# Designing a nanobody against a DUF3887 domain-containing protein

Target, from an Alphaproteobacteria bacterium: MRLYICSLVSSALVAGLAYAASAQQAIPEPSESEMKSSFGQFVSQLESKPAAQIQFVAFEKRSCKPASIQRYHCSFTYSTNVPADSFSIILPRGSLSGMFFADDDGHLKFEMVIG

Starting nanobody, numbered sequentially along the chain: QVQLQESGGGLVQAGGSLRLSCVASGRTSGIVLMVWFRQAPGKERKFVAAILVGYINYAESVKGRFTISRDNAKNTVHLQMNSLKPEDTAVYYCHSFNQYLNGHYWGKGTQVTVSS

Co-folded model of the target and the binder:
Amino acid sequence: MRLYICSLVSSALVAGLAYAASAQQAIPEPSESEMKSSFGQFVSQLESKPAAQIQFVAFEKRSCKPASIQRYHCSFTYSTNVPADSFSIILPRGSLSGMFFADDDGHLKFEMVIG
Amino acid sequence: QVQLQESGGGLVQAGGSLRLSCVASGRTSGIVLMVWFRQAPGKERKFVAAILVGYINYAESVKGRFTISRDNAKNTVHLQMNSLKPEDTAVYYCHSFNQYLNGHYWGKGTQVTVSS
Repeated sequence: MRLYICSLVSSALVAGLAYAASAQQAIPEPSESEMKSSFGQFVSQLESKPAAQIQFVAFEKRSCKPASIQRYHCSFTYSTNVPADSFSIILPRGSLSGMFFADDDGHLKFEMVIG
Repeated sequence: QVQLQESGGGLVQAGGSLRLSCVASGRTSGIVLMVWFRQAPGKERKFVAAILVGYINYAESVKGRFTISRDNAKNTVHLQMNSLKPEDTAVYYCHSFNQYLNGHYWGKGTQVTVSS
């Protein structure tokens, strides 16, 4: 029992470490609905407005390319039914690209590429 | 966090020019947005110009007269103000959003006074 437990713990620990080292798991390519949600949350933070006020009339995924196993560089188009002057910072319609990635909790997030 | 410091305000006659600067310091690596706002006495703070990664936007009242630009190497944004009018008199505030900190930051403001 004691030796068996020590052996299992050692094997589980090695497998756990190997799993943790290799469990930087690839995420699937973001779907259009996931991209829309993630970008909506980014706009909510950018404009300091509740996410419910960030409503898209259209959102269209254009492409995604893997950047790393948990990150995709994607392009998309969007439009809102809100007049141009309602978003003081971001245009009511546009074509953008940026990084979509999983945070520590596994939620898909959007960030702009700086540079 | 992030600190913003405006400079370049002053007194100028109508038709004149001023160049405002806003220098960001602290944890600046996540700054994706720099915005100029202005607030005239007794009025609400109003949007003037924004520079977001890859695009620029202006309030209609300043288009063609004001130009925003960014020097990423110096963490600085500028507002070149030409053909100034008395209506442009206000305190001008620099504002930023940092996507890594998920935070909004404001400068203390710089006074611009345009005499007729």

All structures and effects described here were predicted by modelling and have not been verified by experiment.

## Variant 1

V32I, Y55L, Q99N and Y100K altered all three binding loops. V32 (CDR1) had packed against target M112 and I114, and Y55 (CDR2) against target I90 and L91, hydrogen-bonding to the L91 backbone. In CDR3, Q99 had touched target E111 and bonded to the M112 backbone, while Y100 covered I114.

The combination was predicted to be severely damaging. No reliable complex emerged, and the starting design remained the parent. Losing backbone hydrogen bonds and placing a charge beside a hydrophobic residue were both possible causes.

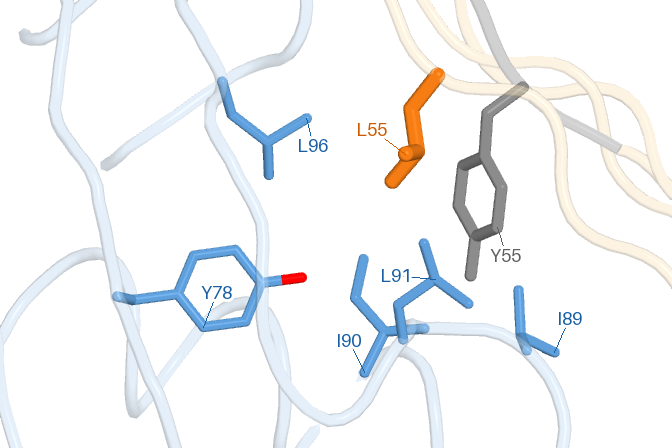
Y55L near target I90, L91 and L96, with the old side chain gray, the new one orange and target residues blue. In every panel, a dashed line is a polar contact in that particular model; the description keeps to bonds found in a majority of the models.

## Variant 2

V53D and N57R changed CDR2 residues that had contacted target M112 and L91, respectively. Q99P and Y100F changed the CDR3 pair lying along target E111, M112 and I114.

Affinity was expected to fall steeply, and the model could not place the binder with confidence. Charged groups probably suited these nonpolar partners poorly, and proline, which cannot donate a hydrogen bond, may have distorted CDR3.

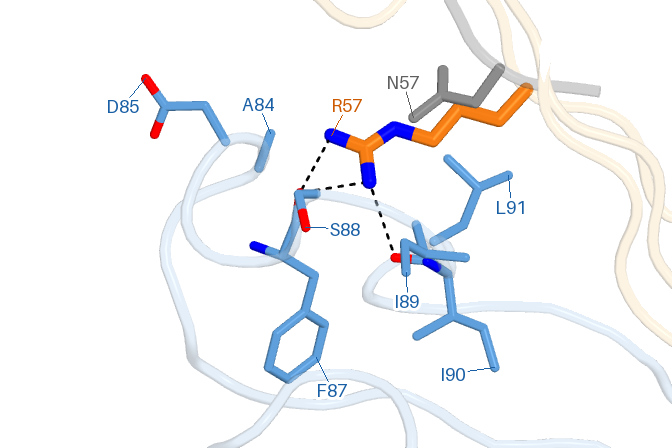
N57R beside target S88, I89, I90 and L91.

## Variant 3

L33R replaced a CDR1 leucine touching target L46 and I89. F97H replaced the CDR3 phenylalanine resting on Q45 and L46 of the target helix.

This pair was predicted to be highly damaging. Both new residues kept their partners, and R33 added a hydrogen bond to the target L46 backbone. However, binder L52 shifted from target M112 to I89, and Y100 lost target I114. The new bond probably could not repay the cost of burying polar groups against hydrophobic ones.

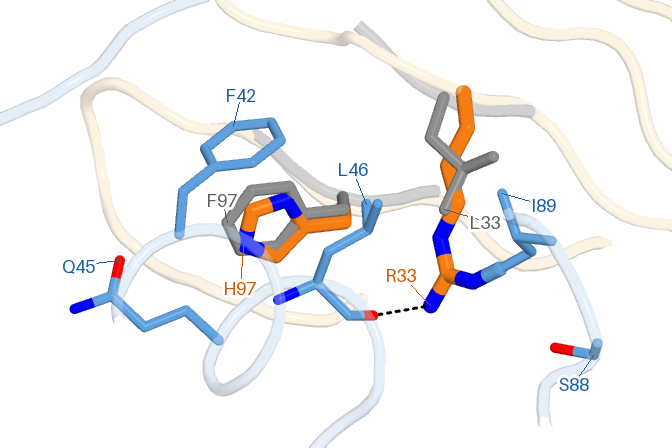
L33R and F97H with target F42, Q45, L46 and I89.

## Variant 4

L33A shortened the leucine that met target L46 and I89. Y55F removed the hydroxyl from the tyrosine that had packed on target I90 and L91 and bonded to the L91 backbone.

The mutations were expected to enhance affinity, and this variant became the parent. A33 only grazed target L46. F55 lost the hydrogen bond but extended its packing to target L96, and binder Q99 now packed against target M112. Better nonpolar packing or relief of crowding could have explained the gain.

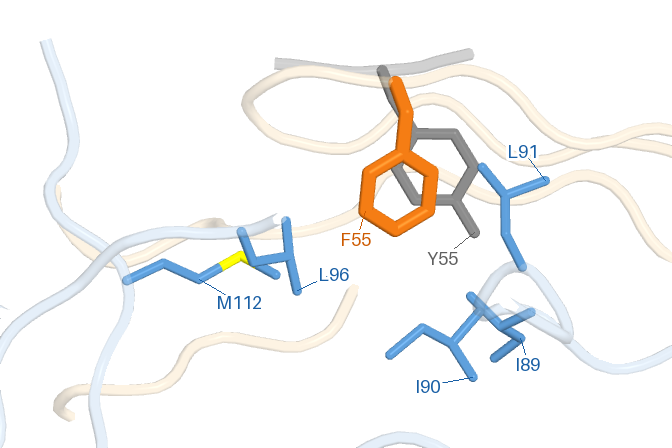
Y55F among target I90, L91 and L96.

## Variant 5

I31Y, A33E, V53Y and I56D changed residues with only marginal contacts: I31 with target I114, A33 with L46, V53 with M112 through I114, and I56 with L91.

A large reduction in affinity was predicted. Y31 and D56 stayed peripheral, Y53 reached target I114 and G115, and E33 pressed against target L46 and I89. Binder V32 gained target F42, but Q99 lost its packing on M112. Like arginine earlier, glutamate at position 33 may have been costly to strip of water between aliphatic side chains.

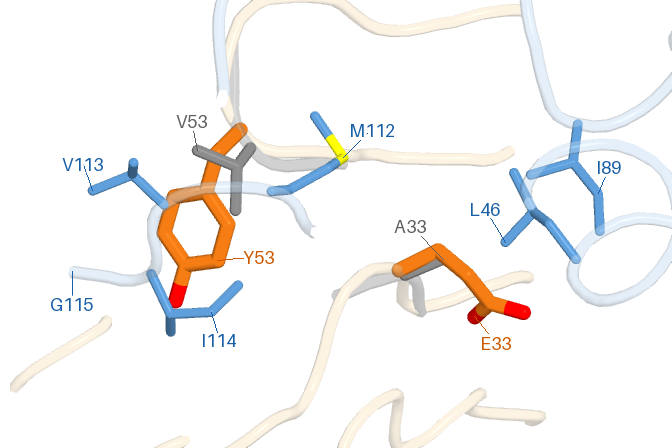
V53Y and A33E with target L46, I89, I114 and G115.

## Variant 6

V32L lengthened the side chain facing target M112 and I114, while N102T replaced a CDR3 asparagine lying against target Q45.

Although modest chemically, the changes were predicted to be very damaging. Without a dependable structure, the cause remained unclear. Leucine branches farther from the backbone than valine and may have fitted poorly, or threonine may have disturbed CDR3.

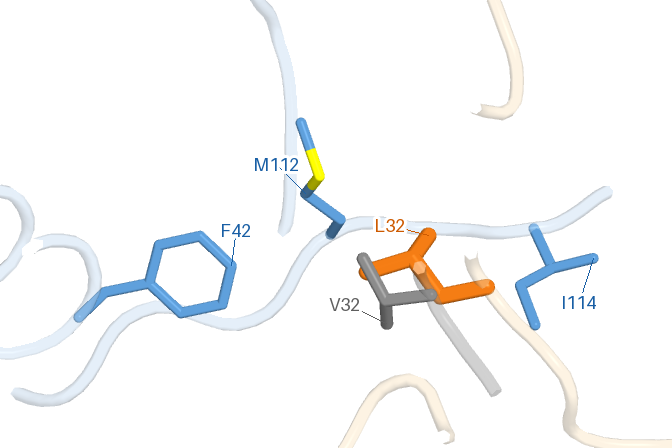
V32L facing target F42, M112 and I114.

## Variant 7

G30I and A33P altered CDR1 residues that brushed target I114 and L46. F55L removed the ring against target I90, L91 and L96. H104K replaced a CDR3 histidine that packed on target L46 and hydrogen-bonded to S48 and the Q45 backbone.

This set was expected to reduce affinity sharply, and no convincing binding mode was found. Replacing glycine and introducing proline could have strained CDR1, while lysine was unlikely to reproduce the hydrogen-bond geometry of histidine.

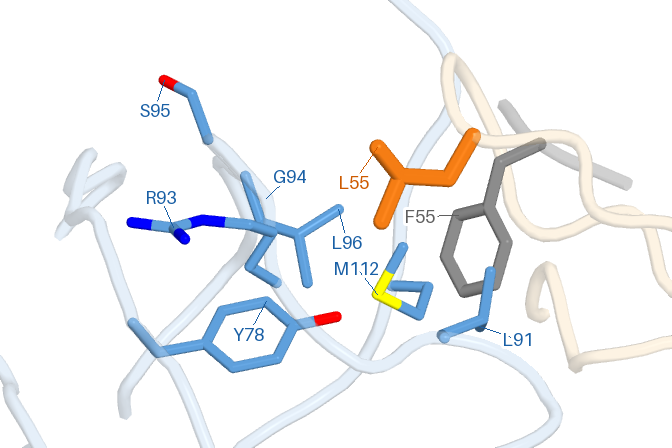
F55L near target Y78, L91 and L96.

## Variant 8

N57L removed an amide that, in this parent, bonded to the backbone of target S88 and I89 and touched L91. H104Q replaced the histidine at target Q45, L46 and S48.

The predicted effect was strongly damaging. L57 packed along target I89 through L91 but could not make the side-chain hydrogen bonds. Q104 retained its bonds yet lost packing on target L46. Binder F47 and F55 also lost target S88 and L96, respectively. Keeping the polar contacts of position 104 was evidently insufficient in this combination.

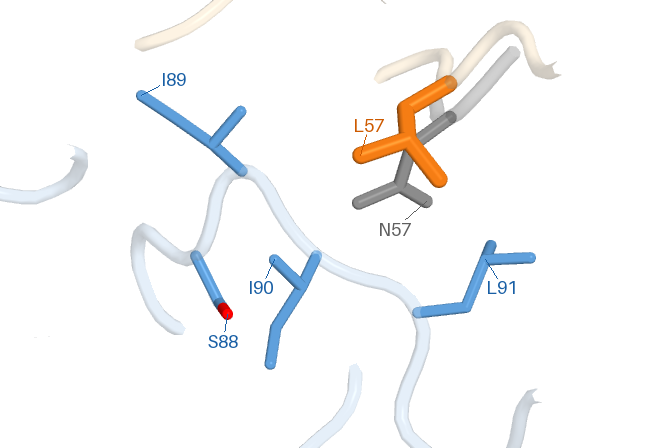
N57L along target S88 through L91.

## Variant 9

N57I replaced the same asparagine beside the target S88 to L91 loop. F97Y added a hydroxyl to the ring then touching target F42, Q45 and L46.

Together they were expected to reduce affinity, so variant 4 remained the parent. I57 packed on target I90 and L91 without hydrogen bonds, and Y97 kept Q45 and L46 but lost F42. Either an unsatisfied target backbone or an awkwardly placed hydroxyl could have been responsible.

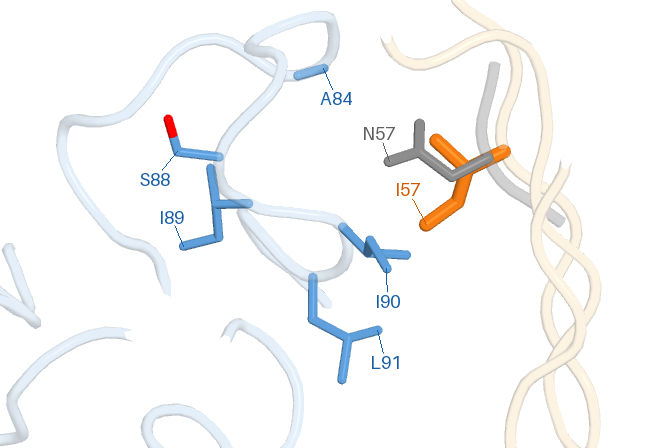
N57I next to target I89, I90 and L91.

## Variant 10

V32I enlarged the residue on target M112 and I114, and A50V enlarged a CDR2 residue on target I89. F55I removed the ring at target I90, L91 and L96, while N102Q lengthened the amide against target Q45.

The set was predicted to be advantageous and was carried forward as the new parent. I32 added target F42 to its partners, V50 and Q102 kept theirs, and I55 only skimmed L91 and L96. Framework F37 gained target S88 and binder L52 gained I90, although N57 lost its bond to S88. Small additions of carbon probably filled the interface better, but no mutation could be credited alone; V32I had also appeared in variant 1.

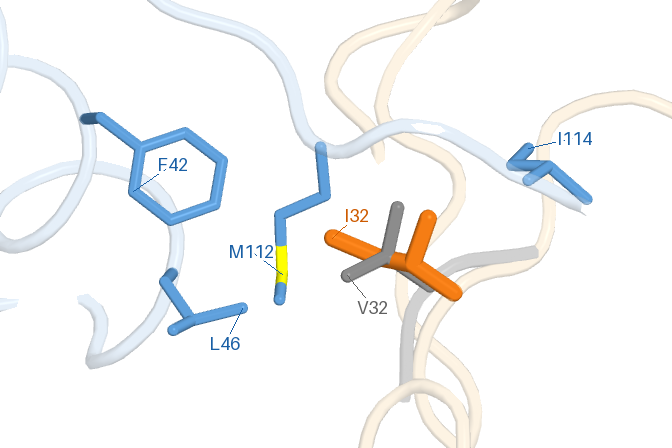
V32I among target F42, L46, M112 and I114.

## Variant 11

V35S (CDR1) and V50I changed valines contacting target I89. L52Q replaced a leucine spanning target L46, I89, I90 and M112, and V53M replaced its neighbor on M112.

Modelled affinity dropped substantially. I50 kept target I89 and binder H95 gained it, but S35 made no stable contact, Q52 and M53 touched the target only lightly, and F47 lost target S88. The polar replacements at 35 and 52 probably weakened the hydrophobic center of the interface.

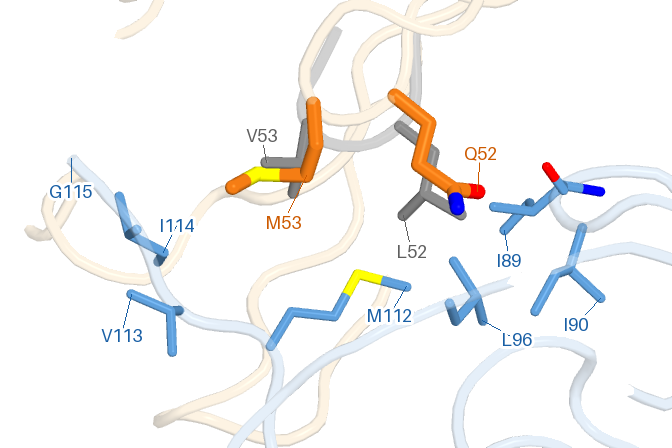
L52Q and V53M near target I89, I90 and M112 through G115.

## Variant 12

V53F put a ring where valine had met target M112, and F97I removed the ring from target Q45 and L46.

The exchange was predicted to be markedly damaging. The nanobody shifted: F53 reached target M112 and I114, and Q99 gained F42 and I114, but I97 kept only L46. Binder F37, F47 and V50 lost their hold on target S88 and I89. Gains on one side seemed to come at the expense of the other.

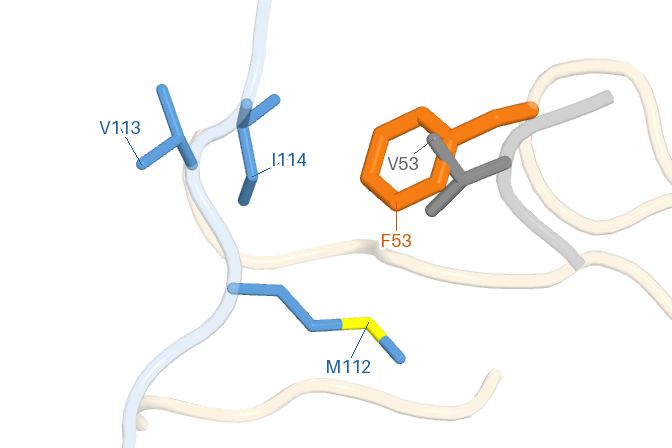
V53F by target M112 and I114, with the parent superimposed on the new pose.

## Variant 13

I32V shortened the residue on target F42, M112 and I114. V50S and N57Y changed the contacts with target I89 and L91, respectively, and F97N replaced the ring on target Q45 and L46.

Affinity was expected to suffer greatly. V32 touched target L46 and M112, S50 left I89, and Y57 stayed on L91. N97 packed on target L46 and I89 and bonded to the L46 backbone, while Y100 traded target I114 for a bond to E111. As in variant 3, new hydrogen bonds apparently failed to offset lost nonpolar packing.

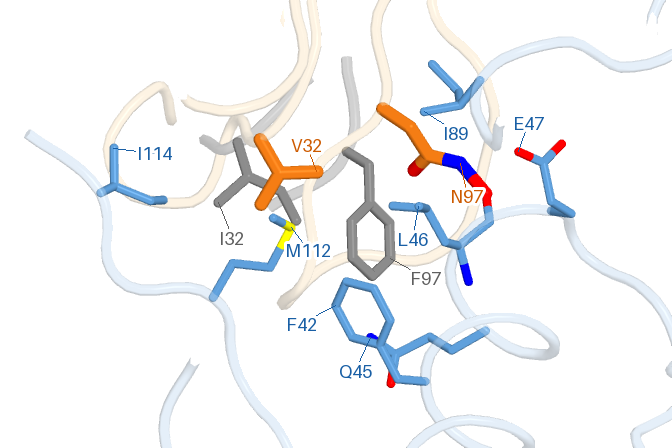
I32V and F97N with target F42, Q45, L46, M112 and I114.

## Variant 14

G30N, A33W and I55Q replaced residues lightly touching target I114, I89 and the L91/L96 pair, respectively. V53Y enlarged the residue on target M112.

The prediction was for severe damage, with no trustworthy complex. Tryptophan may have overfilled the space at position 33, and glutamine was probably a poor partner for the target leucines.

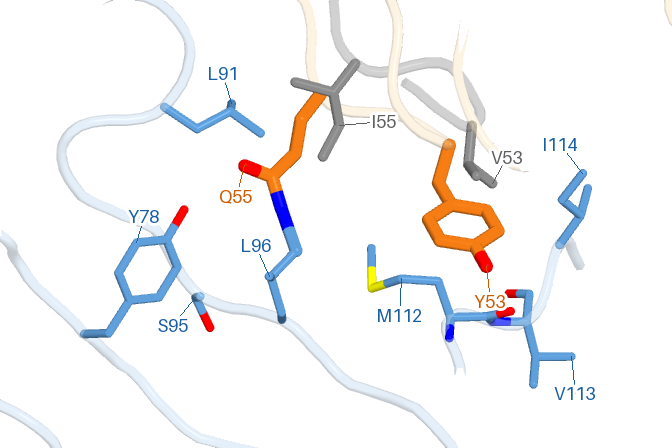
V53Y and I55Q near target L91, L96, M112 and I114.

## Variant 15

S29R changed a CDR1 residue grazing target I114, and V35P changed a valine on target I89. V53I extended the side chain on target M112, while I55F restored the ring near target L91 and L96.

This variant was expected to reduce affinity. R29 stayed peripheral, P35 kept target I89, I53 moved to I114, and F55 regained I90, L91 and L96. Binder L52 lost target I89. These contacts did not clearly explain the decline, although proline may have disrupted the binder strand at position 35.

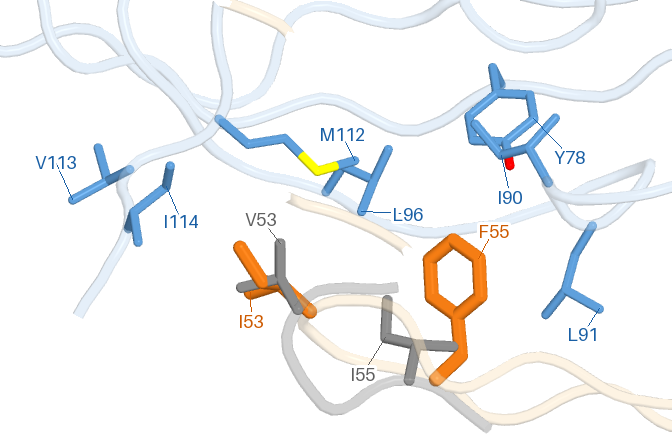
I55F and V53I with target I90, L91, L96, M112 and I114.

## Variant 16

S29T modified the serine at the edge of target I114, and Y100P removed the tyrosine packed against that same residue.

The pair was predicted to be heavily damaging. T29 remained marginal, P100 merely brushed target E111, and binder L52 lost target I89. Uncovering I114 and constraining the CDR3 backbone seemed likelier causes than the conservative change at 29.

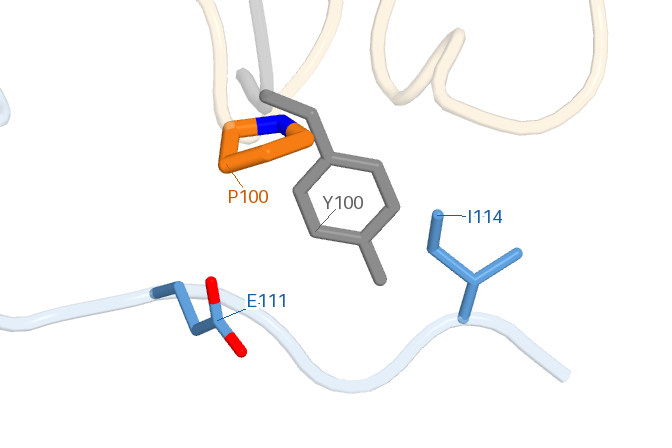
Y100P beside target E111 and I114.

## Variant 17

V50A trimmed the valine on target I89, and F97I replaced the phenylalanine on target Q45 and L46.

A major loss of affinity was expected. The binder again shifted, with I97 retaining only target L46. Binder V35 and A50 contacted target I90 instead of I89, I32 exchanged target F42 for L46, and F37 lost S88. Because both F97I variants moved, the flat ring probably helped set the orientation of the nanobody.

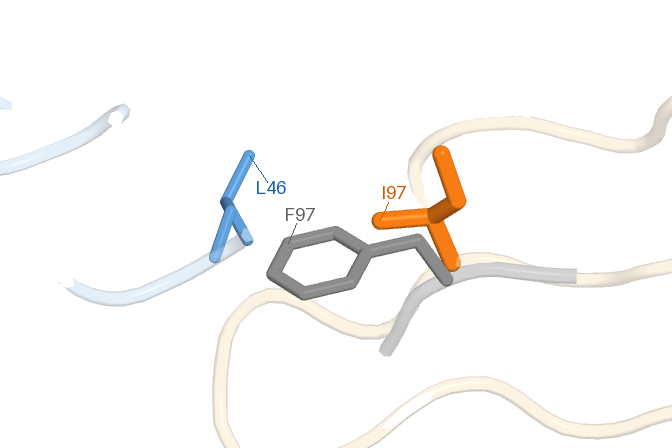
F97I at target L46, with the parent superimposed on the new pose.

## Variant 18

I31V shortened a residue that scarcely reached target I114, while F97S removed the ring from target Q45 and L46.

These mutations were predicted to be extremely damaging, and the binder could not be positioned reliably. Given the peripheral role of I31, the gap left by serine at 97 was the more plausible cause.

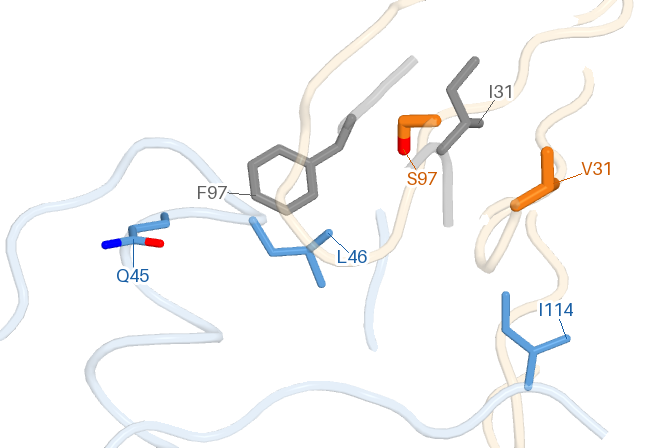
F97S and I31V with target Q45, L46 and I114.

## The final design

Variant 10 was the best design overall, with a confidently modelled interface and higher predicted affinity than the start. It carried V32I, L33A, A50V, Y55I and N102Q.

Final sequence: QVQLQESGGGLVQAGGSLRLSCVASGRTSGIIAMVWFRQAPGKERKFVAVILVGIINYAESVKGRFTISRDNAKNTVHLQMNSLKPEDTAVYYCHSFNQYLQGHYWGKGTQVTVSS

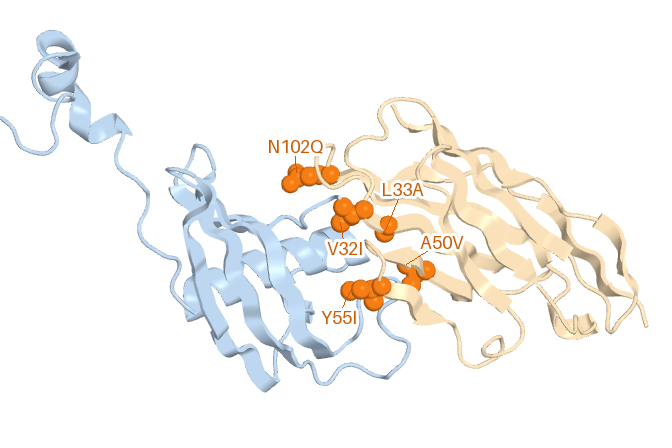
The final complex, with the target pale blue, the binder pale orange and side chains differing from the start shown as orange spheres.

## What the predictions favored

The target favored a closely fitted, largely hydrophobic surface. At its helix, binder F97 covered Q45 and L46; every variant replacing this ring fared worse, though each carried other mutations. Binder H104 combined packing with hydrogen bonds to target Q45 and S48, and an amide at 102 lay against Q45.

The target S88 to L91 loop was best met by valines at 35 and 50, leucine at 52 and asparagine at 57, supported by framework F37 and F47. The target E111 to I114 segment suited isoleucine at 32, which also reached F42, valine at 53, glutamine at 99 for the M112 backbone, and tyrosine at 100. Alanine sufficed at 33, and phenylalanine and isoleucine each appeared at 55 in an improved design.

Since mutations always came in groups, these preferences remained inferences. The predictions argued against charge or great bulk at 33, large rings at 53, prolines at the interface, and trading hydrophobic packing for an extra hydrogen bond.